The target is a nucleotidyltransferase domain-containing protein from Azospirillaceae.

Target sequence: MLRPMDARIRPILDELKAGLVELYGDRLDRVILYGSQARGDARPDSDIDVLVVLRGAFDRAAEQRQLARLAVPIELRDRVIISPVLRTVDEIDQHHPFYRNVLRDGMRL

Starting minibinder sequence: EDKTYSVKIIVKDGNKITMYPVKDPDKDVKFKAEKDADVKVDGDNLTIDGITLKDSSGDPVIPDILKDKNGNSAYVFFATIKDSDLKKLGIKIQ

In silico complex, binder last:
């Protein structure tokens, strides 16, 4: 099993995390990298899958656009795809297979 | 049945499209397209190669305009697209 994350994406993740902290502040509960990048079996063109968990209610369409304002410039510069899932703390259902797997196997950023 | 997909579409230089699904925990859909296309915004309607796209509510798609470090603009759209329209655009689902 490959242990280290691809060194190429670490700066991307650092920039994304810093931007999310600036954008959301105390509303940001956690950011979890998951999928092939977190497992260490990513190919060079694999997506960067992240779960972004916020506190409190939000307008998902509006926040999706705001997150794209942060992510798309990175995607264009580094020729990567960042695929975020944006949820509130209350929407995280530990019995749902997706959330269970992400919370168990993902890498908190 | 004509499935629909929620997609993010990035348009660079007016005609260079990157399109891929918005990740959804309840749907496991995978595709990626990078191609040149005829992109038009006519009032509130986004048209790509003659196909008019709508958001998930059936409303016109409103672009977000982003600038890179060099001041070049890219447009970002969140839309739904039918499986039949993906085929017309030559986009294959993986």
């Amino acid at each position: 099993m490959l242990r280290p994350m691809d060194a190429r994406i670490r700066p991307i993740l650092d920039e994304l995390k810093a931007g999310l902290v600036e954008l959301y502040g105390d509303r940001l509960d956690r950011v979890i990298l998951y999928g092939s990048q977190a497992r260490g079996d990513a190919r060079p063109d694999s997506d960067i899958d992240v779960l972004v968990v916020l506190r409190g209610a939000f307008d998902r369409a509006a926040e999706q656009r705001q997150l794209a304002r942060l992510a798309v410039p990175i995607e264009l510069r580094d020729r990567v795809i960042i695929s975020p899932v944006l949820r509130t703390v209350d929407e995280i259902d530990q019995h749902h297979p997706f959330y269970r797997n992400v919370l168990r196997d993902g890498m908190r950023l | 049945e004509d499935k629909t997909y929620s997609v993010k579409i990035i348009v660079k230089d007016g005609n260079k499209i990157t399109m891929y699904p918005v990740k959804d925990p309840d749907k496991d859909v995978k595709f990626k397209a990078e191609k040149d296309a005829d992109v038009k915004v006519d009032g509130d309607n986004l048209t790509i190669d003659g196909i008019t796209l709508k958001d998930s509510s059936g409303d016109p798609v409103i672009p977000d305009i982003l600038k890179d470090k060099n001041g070049n603009s890219a447009y970002v759209f969140f839309a739904t697209i039918k499986d039949s329209d993906l085929k017309k655009l030559g986009i294959k689902i993986q």

All structures and outcomes here are computed predictions, untested by experiment.

The first candidate carries p.Pro25Leu, in a binder loop where proline rests against the target's Val85, Arg87, Phe98 and Tyr99. What this change does to predicted binding is weaken it, so the starting sequence remains the working design. The variant cannot be placed reliably on the target; proline's compact ring may fit this patch, or stiffen the loop, better than leucine can.

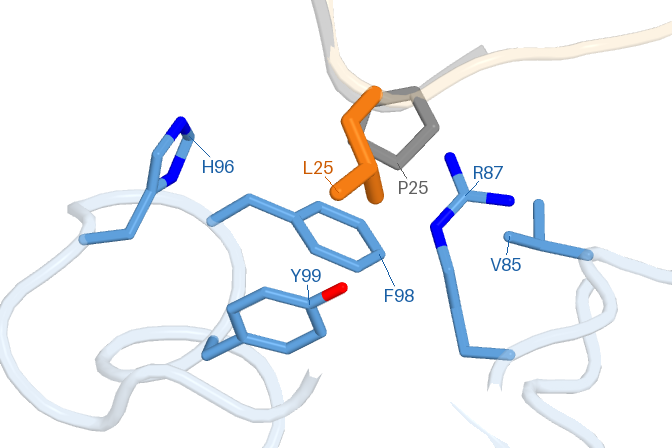
The p.Pro25Leu site, with the old side chain gray, the new one orange and target Val85, Arg87, His96, Phe98 and Tyr99 blue. In every panel, a dashed line is a polar contact in that particular model; only those that persist from model to model count as bonds in the text.

The change p.Phe78Asp replaces a ring on binder strand 8 that lies against the target's helical Gln64, Arg65 and Ala68. On this prediction, it would make binding much weaker, and it is dropped. No dependable complex emerges, but a short, charged side chain probably cannot cover the helix as the ring does.

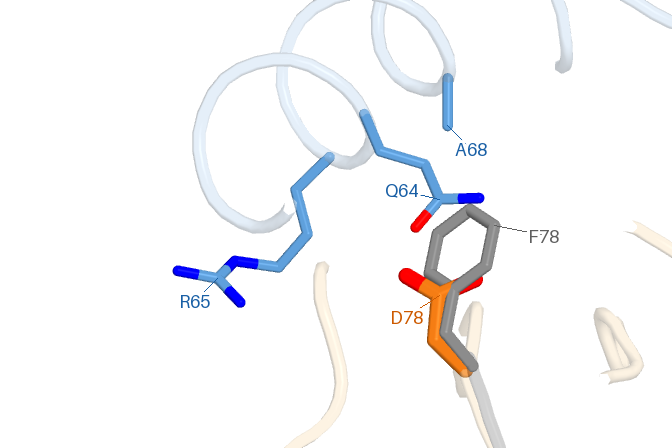
The p.Phe78Asp variant laid onto the earlier pose, beside target Gln64, Arg65 and Ala68.

Next, p.Asp26His/p.Phe78Thr replaces the same ring along with a binder loop aspartate that hydrogen-bonds to target His96. With both changes, binding is expected to decrease sharply relative to the working design, which stands. The variant's placement is uncertain, and although losing the ring is a plausible cause, neither change is isolated.

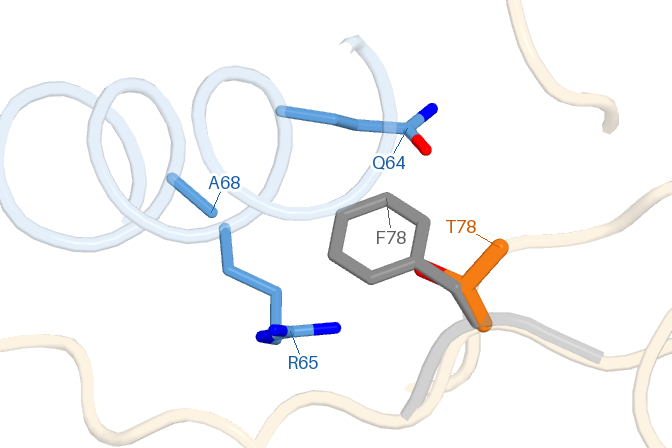
The p.Phe78Thr change laid onto the earlier pose, beside target Gln64, Arg65 and Ala68.

On binder strand 2, p.Tyr20Lys replaces a tyrosine that hydrogen-bonds to target Glu75 and leans on Ile81. The predicted affinity comes out about even with the working design, so tyrosine stays. Lysine still touches target Ile81 and forms a salt bridge with Asp47, while binder Ala74 meets target Leu76. These gains may offset the lost hydrogen bond.

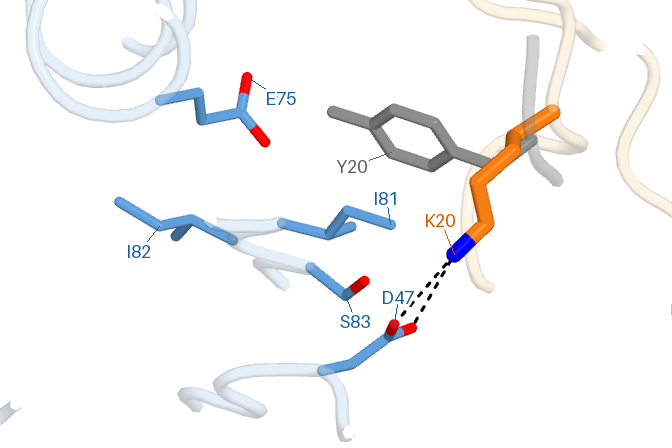
The p.Tyr20Lys site with target Asp47, Glu75 and Ile81.

The pair p.Val22Tyr/p.Phe78Thr alters a binder loop valine touching target Gln64 and, again, the ring on the target helix. The modelled grip loosens greatly, and neither change is kept. There is no trustworthy pose to inspect, though the threonine shared with the earlier pair casts suspicion on the loss of Phe78.

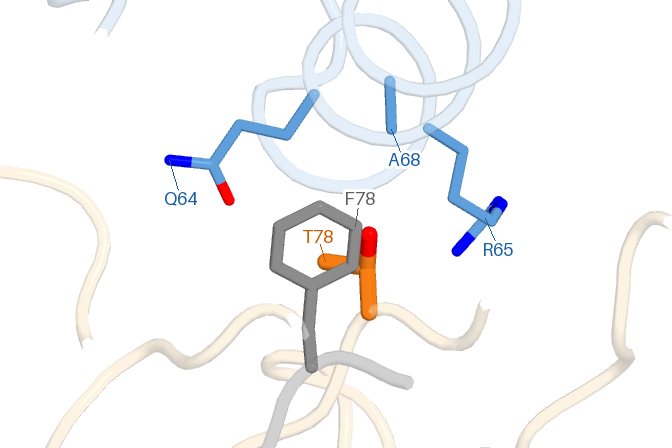
The p.Phe78Thr site with target Gln64, Arg65 and Ala68.

In p.Leu66Trp, tryptophan replaces a binder loop leucine that contacts target Arg69 and Val72. The predicted effect is to strengthen binding, and this candidate becomes the working design. Tryptophan lies farther along the target helix, on Pro73 and Leu76, while binder Lys12 loses touch with that leucine. The broad ring probably covers this nonpolar patch well.

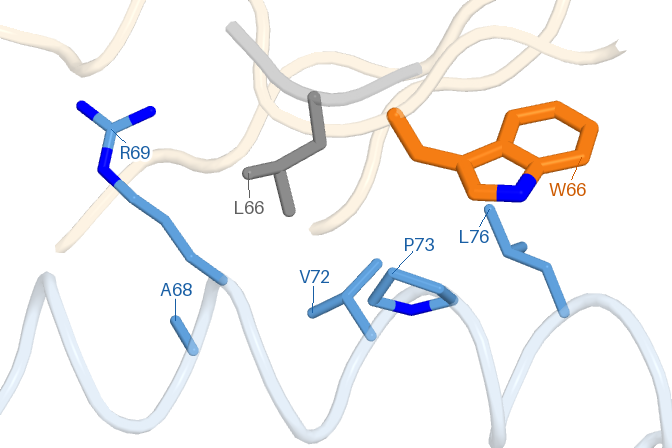
The p.Leu66Trp site with target Arg69, Val72, Pro73 and Leu76.

The candidate p.Lys8His/p.Asp24Asn changes a lysine on binder strand 1, salt-bridged to target Glu75, and a loop aspartate that grazes target Arg87. On this prediction, the pair would make binding far weaker, so it is discarded. The bound arrangement is unresolved. Histidine, shorter and mostly uncharged, may forfeit the salt bridge, but the asparagine could also contribute.

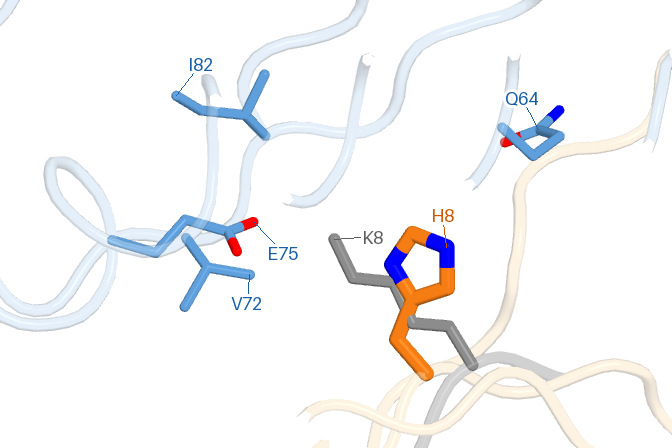
The p.Lys8His site with target Gln64, Val72, Glu75 and Ile82.

With p.Pro25Lys, a long, charged side chain replaces the binder proline, which now sits against target Val85, Arg87 and Phe98. Binding is expected to fall far below that of the working design, and proline stays. As with leucine, no reliable complex is obtained, again suggesting that proline's shape or rigidity matters.

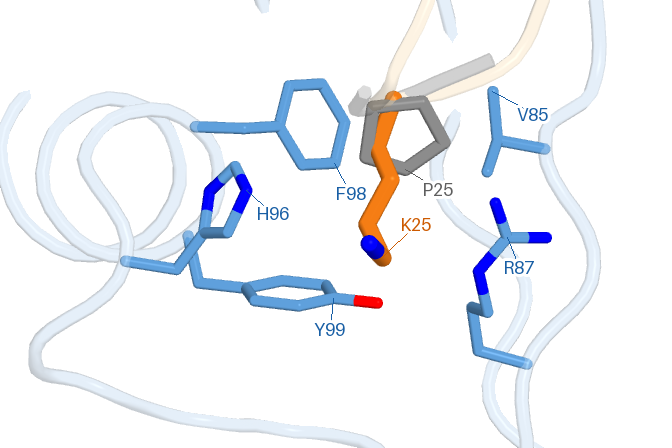
The p.Pro25Lys site with target Val85, Arg87 and Phe98.

The change p.Asp59Glu lengthens a binder loop residue that forms a salt bridge with target Arg65. Its computed affinity comes out ahead of the working design, and it is carried forward. Glutamate rests against the arginine without the salt bridge, so the contacts do not readily explain the gain.

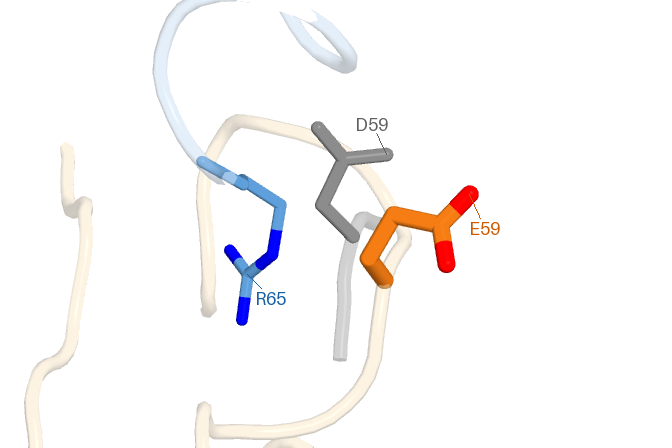
The p.Asp59Glu site with target Arg65, the old binder laid onto the new pose.

In p.Pro63Val/p.Ile65Asn, the proline on binder strand 7 has no lasting target contact, while the loop isoleucine touches target Val72. The predicted grip tightens, and both changes enter the working design. Valine covers target Val72 and Pro73, and asparagine also meets Pro73. Binder Ser57 and Val61 gain contact with target Arg65 as binder Pro60 and Ile62 lose theirs, and Val61 also reaches target Arg69. The segment seems to settle differently along the helix, though neither change can be credited alone.

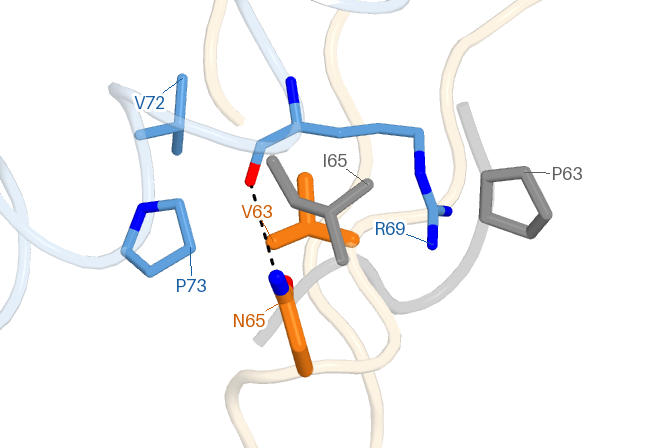
The p.Pro63Val/p.Ile65Asn sites with target Arg69, Val72 and Pro73, the old binder laid onto the new pose.

The change p.Lys32Trp replaces a binder loop lysine lying against target Ile81. What it does to modelled binding is weaken it severely, so lysine is retained. Tryptophan touches target Arg79 as well as Ile81, while binder Ser57 stops packing against target Arg65. The bulky ring may shift the binder, or the lost charge may matter.

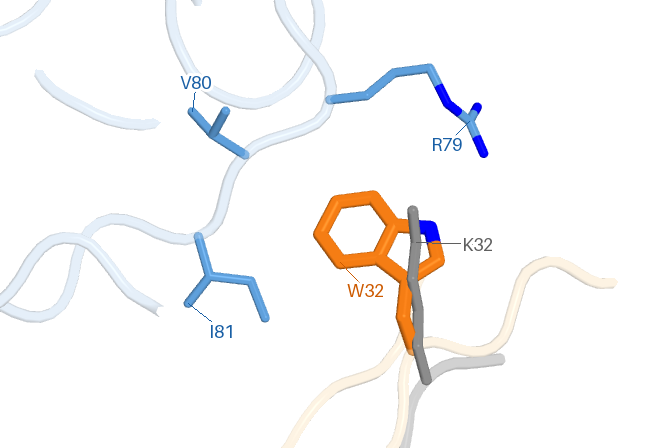
The p.Lys32Trp site with target Arg79, Val80 and Ile81, the old binder laid onto the new pose.

Next, p.Ser57Ile alters a binder loop serine that meets target Arg65 through packing and a backbone hydrogen bond. On this prediction, binding would be little different, and serine stays. Isoleucine touches target Ala61 and Arg65 without the hydrogen bond, perhaps a roughly equal trade.

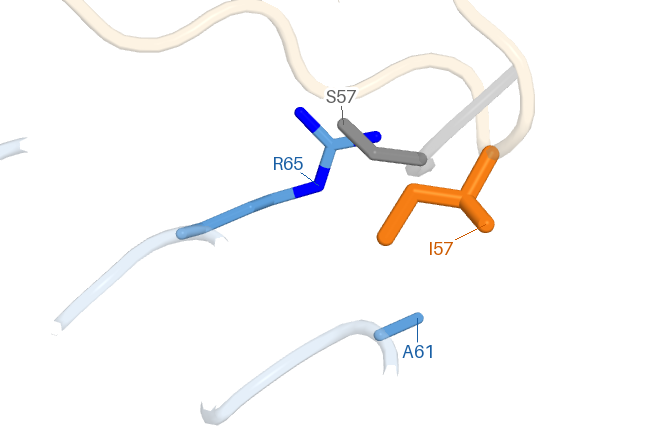
The p.Ser57Ile site with target Ala61 and Arg65.

The pair p.Val61Glu/p.Asp83Glu changes the binder's strand 7 valine, set against target Arg65 and Arg69, and a binder helix residue with no persistent target contact. With these changes, binding is expected to decrease, and the working design is unchanged. Glu61 forms salt bridges with both arginines, while binder Glu83 stays off the interface. Charge pairing may not repay the cost of stripping water from Glu61, although the helix change could play a part.

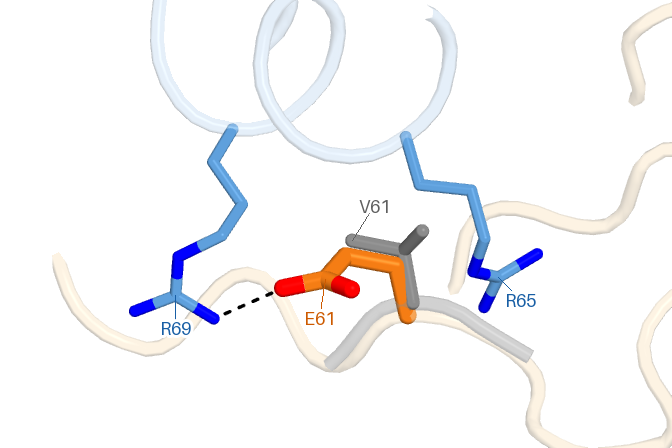
The p.Val61Glu site with target Arg65 and Arg69.

The candidate p.Lys8Arg/p.Val76Ala replaces the binder lysine paired with target Glu75 and a strand 8 valine resting on target Val72. Its predicted affinity comes out behind the working design, so it is set aside. Arginine preserves the salt bridge, whereas alanine only brushes target Ala68 and Val72. Lost nonpolar packing is a likely explanation, but the changes are not separated.

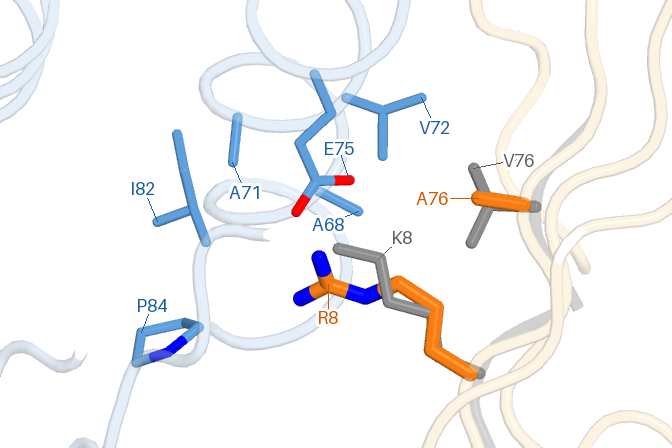
The p.Lys8Arg/p.Val76Ala sites with target Ala68, Val72 and Glu75.

In p.Phe78Asn, a neutral amide replaces the binder ring, now against target Gln64 and Ala68. The computed grip loosens markedly, and phenylalanine stays. Asparagine makes no sustained contact, binder Pro25 slips off target Val85 and Arg87, and binder Ser57 loses its packing on target Arg65, though binder Glu59 gains a salt bridge there. The ring thus appears to help seat other parts of the interface.

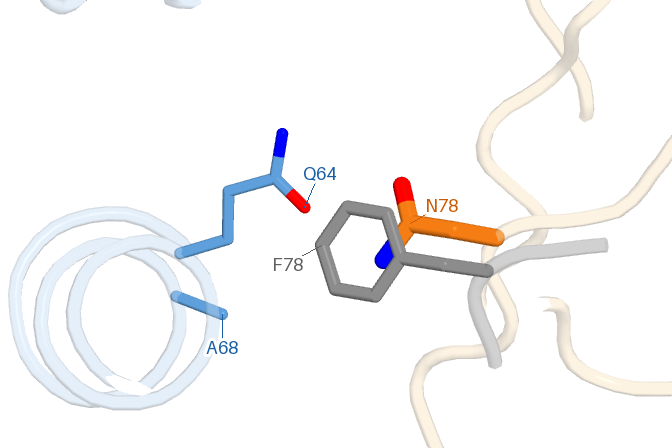
The p.Phe78Asn site with target Gln64 and Ala68.

The change p.Val22Ala trims a binder loop valine that now only skims target Gln64. Its predicted effect is to weaken binding, and it is not adopted. Alanine has no stable target contact. So faint a lost contact hardly explains the result; valine may also support the loop's shape.

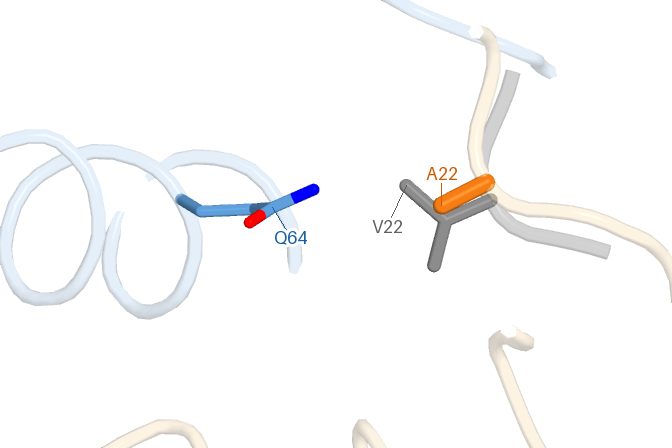
The p.Val22Ala site with target Gln64.

On binder strand 1, p.Ile10Ala shortens a side chain pressed against target Val72. On this prediction, binding would be much weaker, so isoleucine remains. Alanine scarcely reaches target Val72 and Leu76, and binder Tyr20 loses its hydrogen bond to target Glu75. The smaller residue probably leaves a gap in the hydrophobic packing.

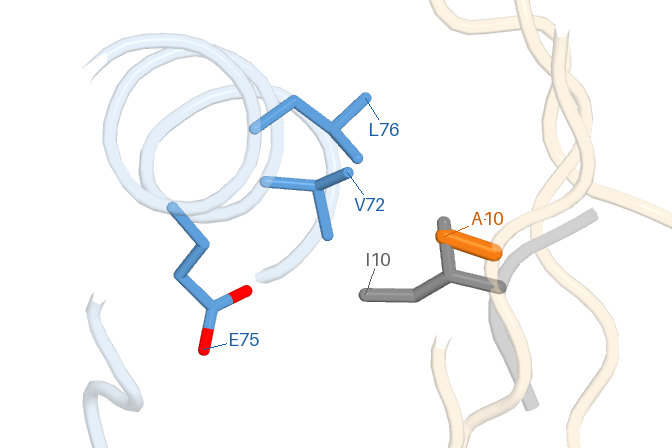
The p.Ile10Ala site with target Val72, Glu75 and Leu76.

The pair p.Lys12Ser/p.Ser56Asp changes a lysine on binder strand 1, by now back against target Leu76, and a loop serine without a regular target partner. With both changes, binding is expected to increase relative to the working design, and both are kept. Binder Ser12 still touches target Leu76, binder Asp56 finds no steady partner, and binder Ser57 loses its packing on target Arg65. These contacts leave the improvement unexplained.

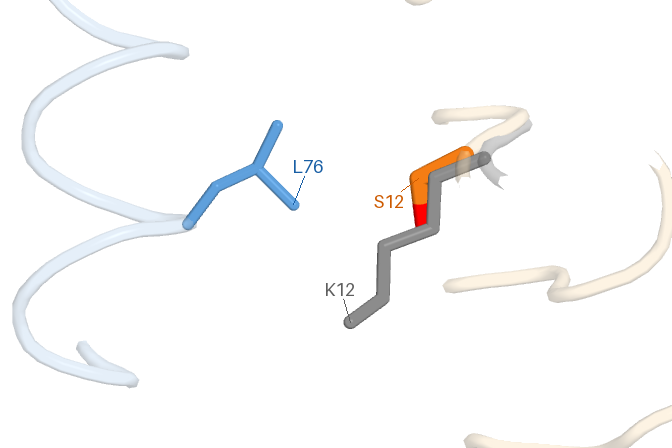
The p.Lys12Ser site with target Leu76.

The best design overall carries p.Lys12Ser/p.Ser56Asp/p.Asp59Glu/p.Pro63Val/p.Ile65Asn/p.Leu66Trp. It is predicted to bind far better than the starting design, with a confidently modelled interface.

Final sequence: EDKTYSVKIIVSDGNKITMYPVKDPDKDVKFKAEKDADVKVDGDNLTIDGITLKDDSGEPVIVDNWKDKNGNSAYVFFATIKDSDLKKLGIKIQ

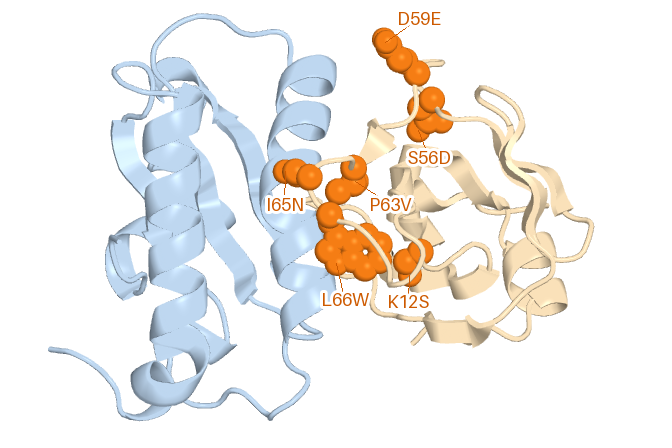
The whole final complex, with the target pale blue, the binder pale orange and side chains that differ from the start as orange spheres.

The predictions favor a binder that covers the target's helical Ala68, Val72, Pro73 and Leu76 with nonpolar side chains: aromatic Phe78 and Trp66, branched Ile10 and, on the evidence of paired changes, Val63 and Val76. Beside the target's Val85, Arg87 and Phe98, they favor binder Pro25, with Val22 retained in the same loop. Polar contacts surround this packing, linking binder Lys8 and Tyr20 to target Glu75, binder Lys23 to target Asp49, binder Asp26 to target His96 and binder Asp64 to target Arg69, though their individual worth is not established.

Binder positions 20 and 57 tolerate lysine and isoleucine, respectively. The predictions disfavor small polar residues at binder position 78, alanine at 10 or 22, leucine or lysine at 25, and tryptophan in place of Lys32. Around the target's Arg65 and Arg69, added salt bridges do not guarantee better predicted binding, and the favored design keeps binder Val61 packed against them.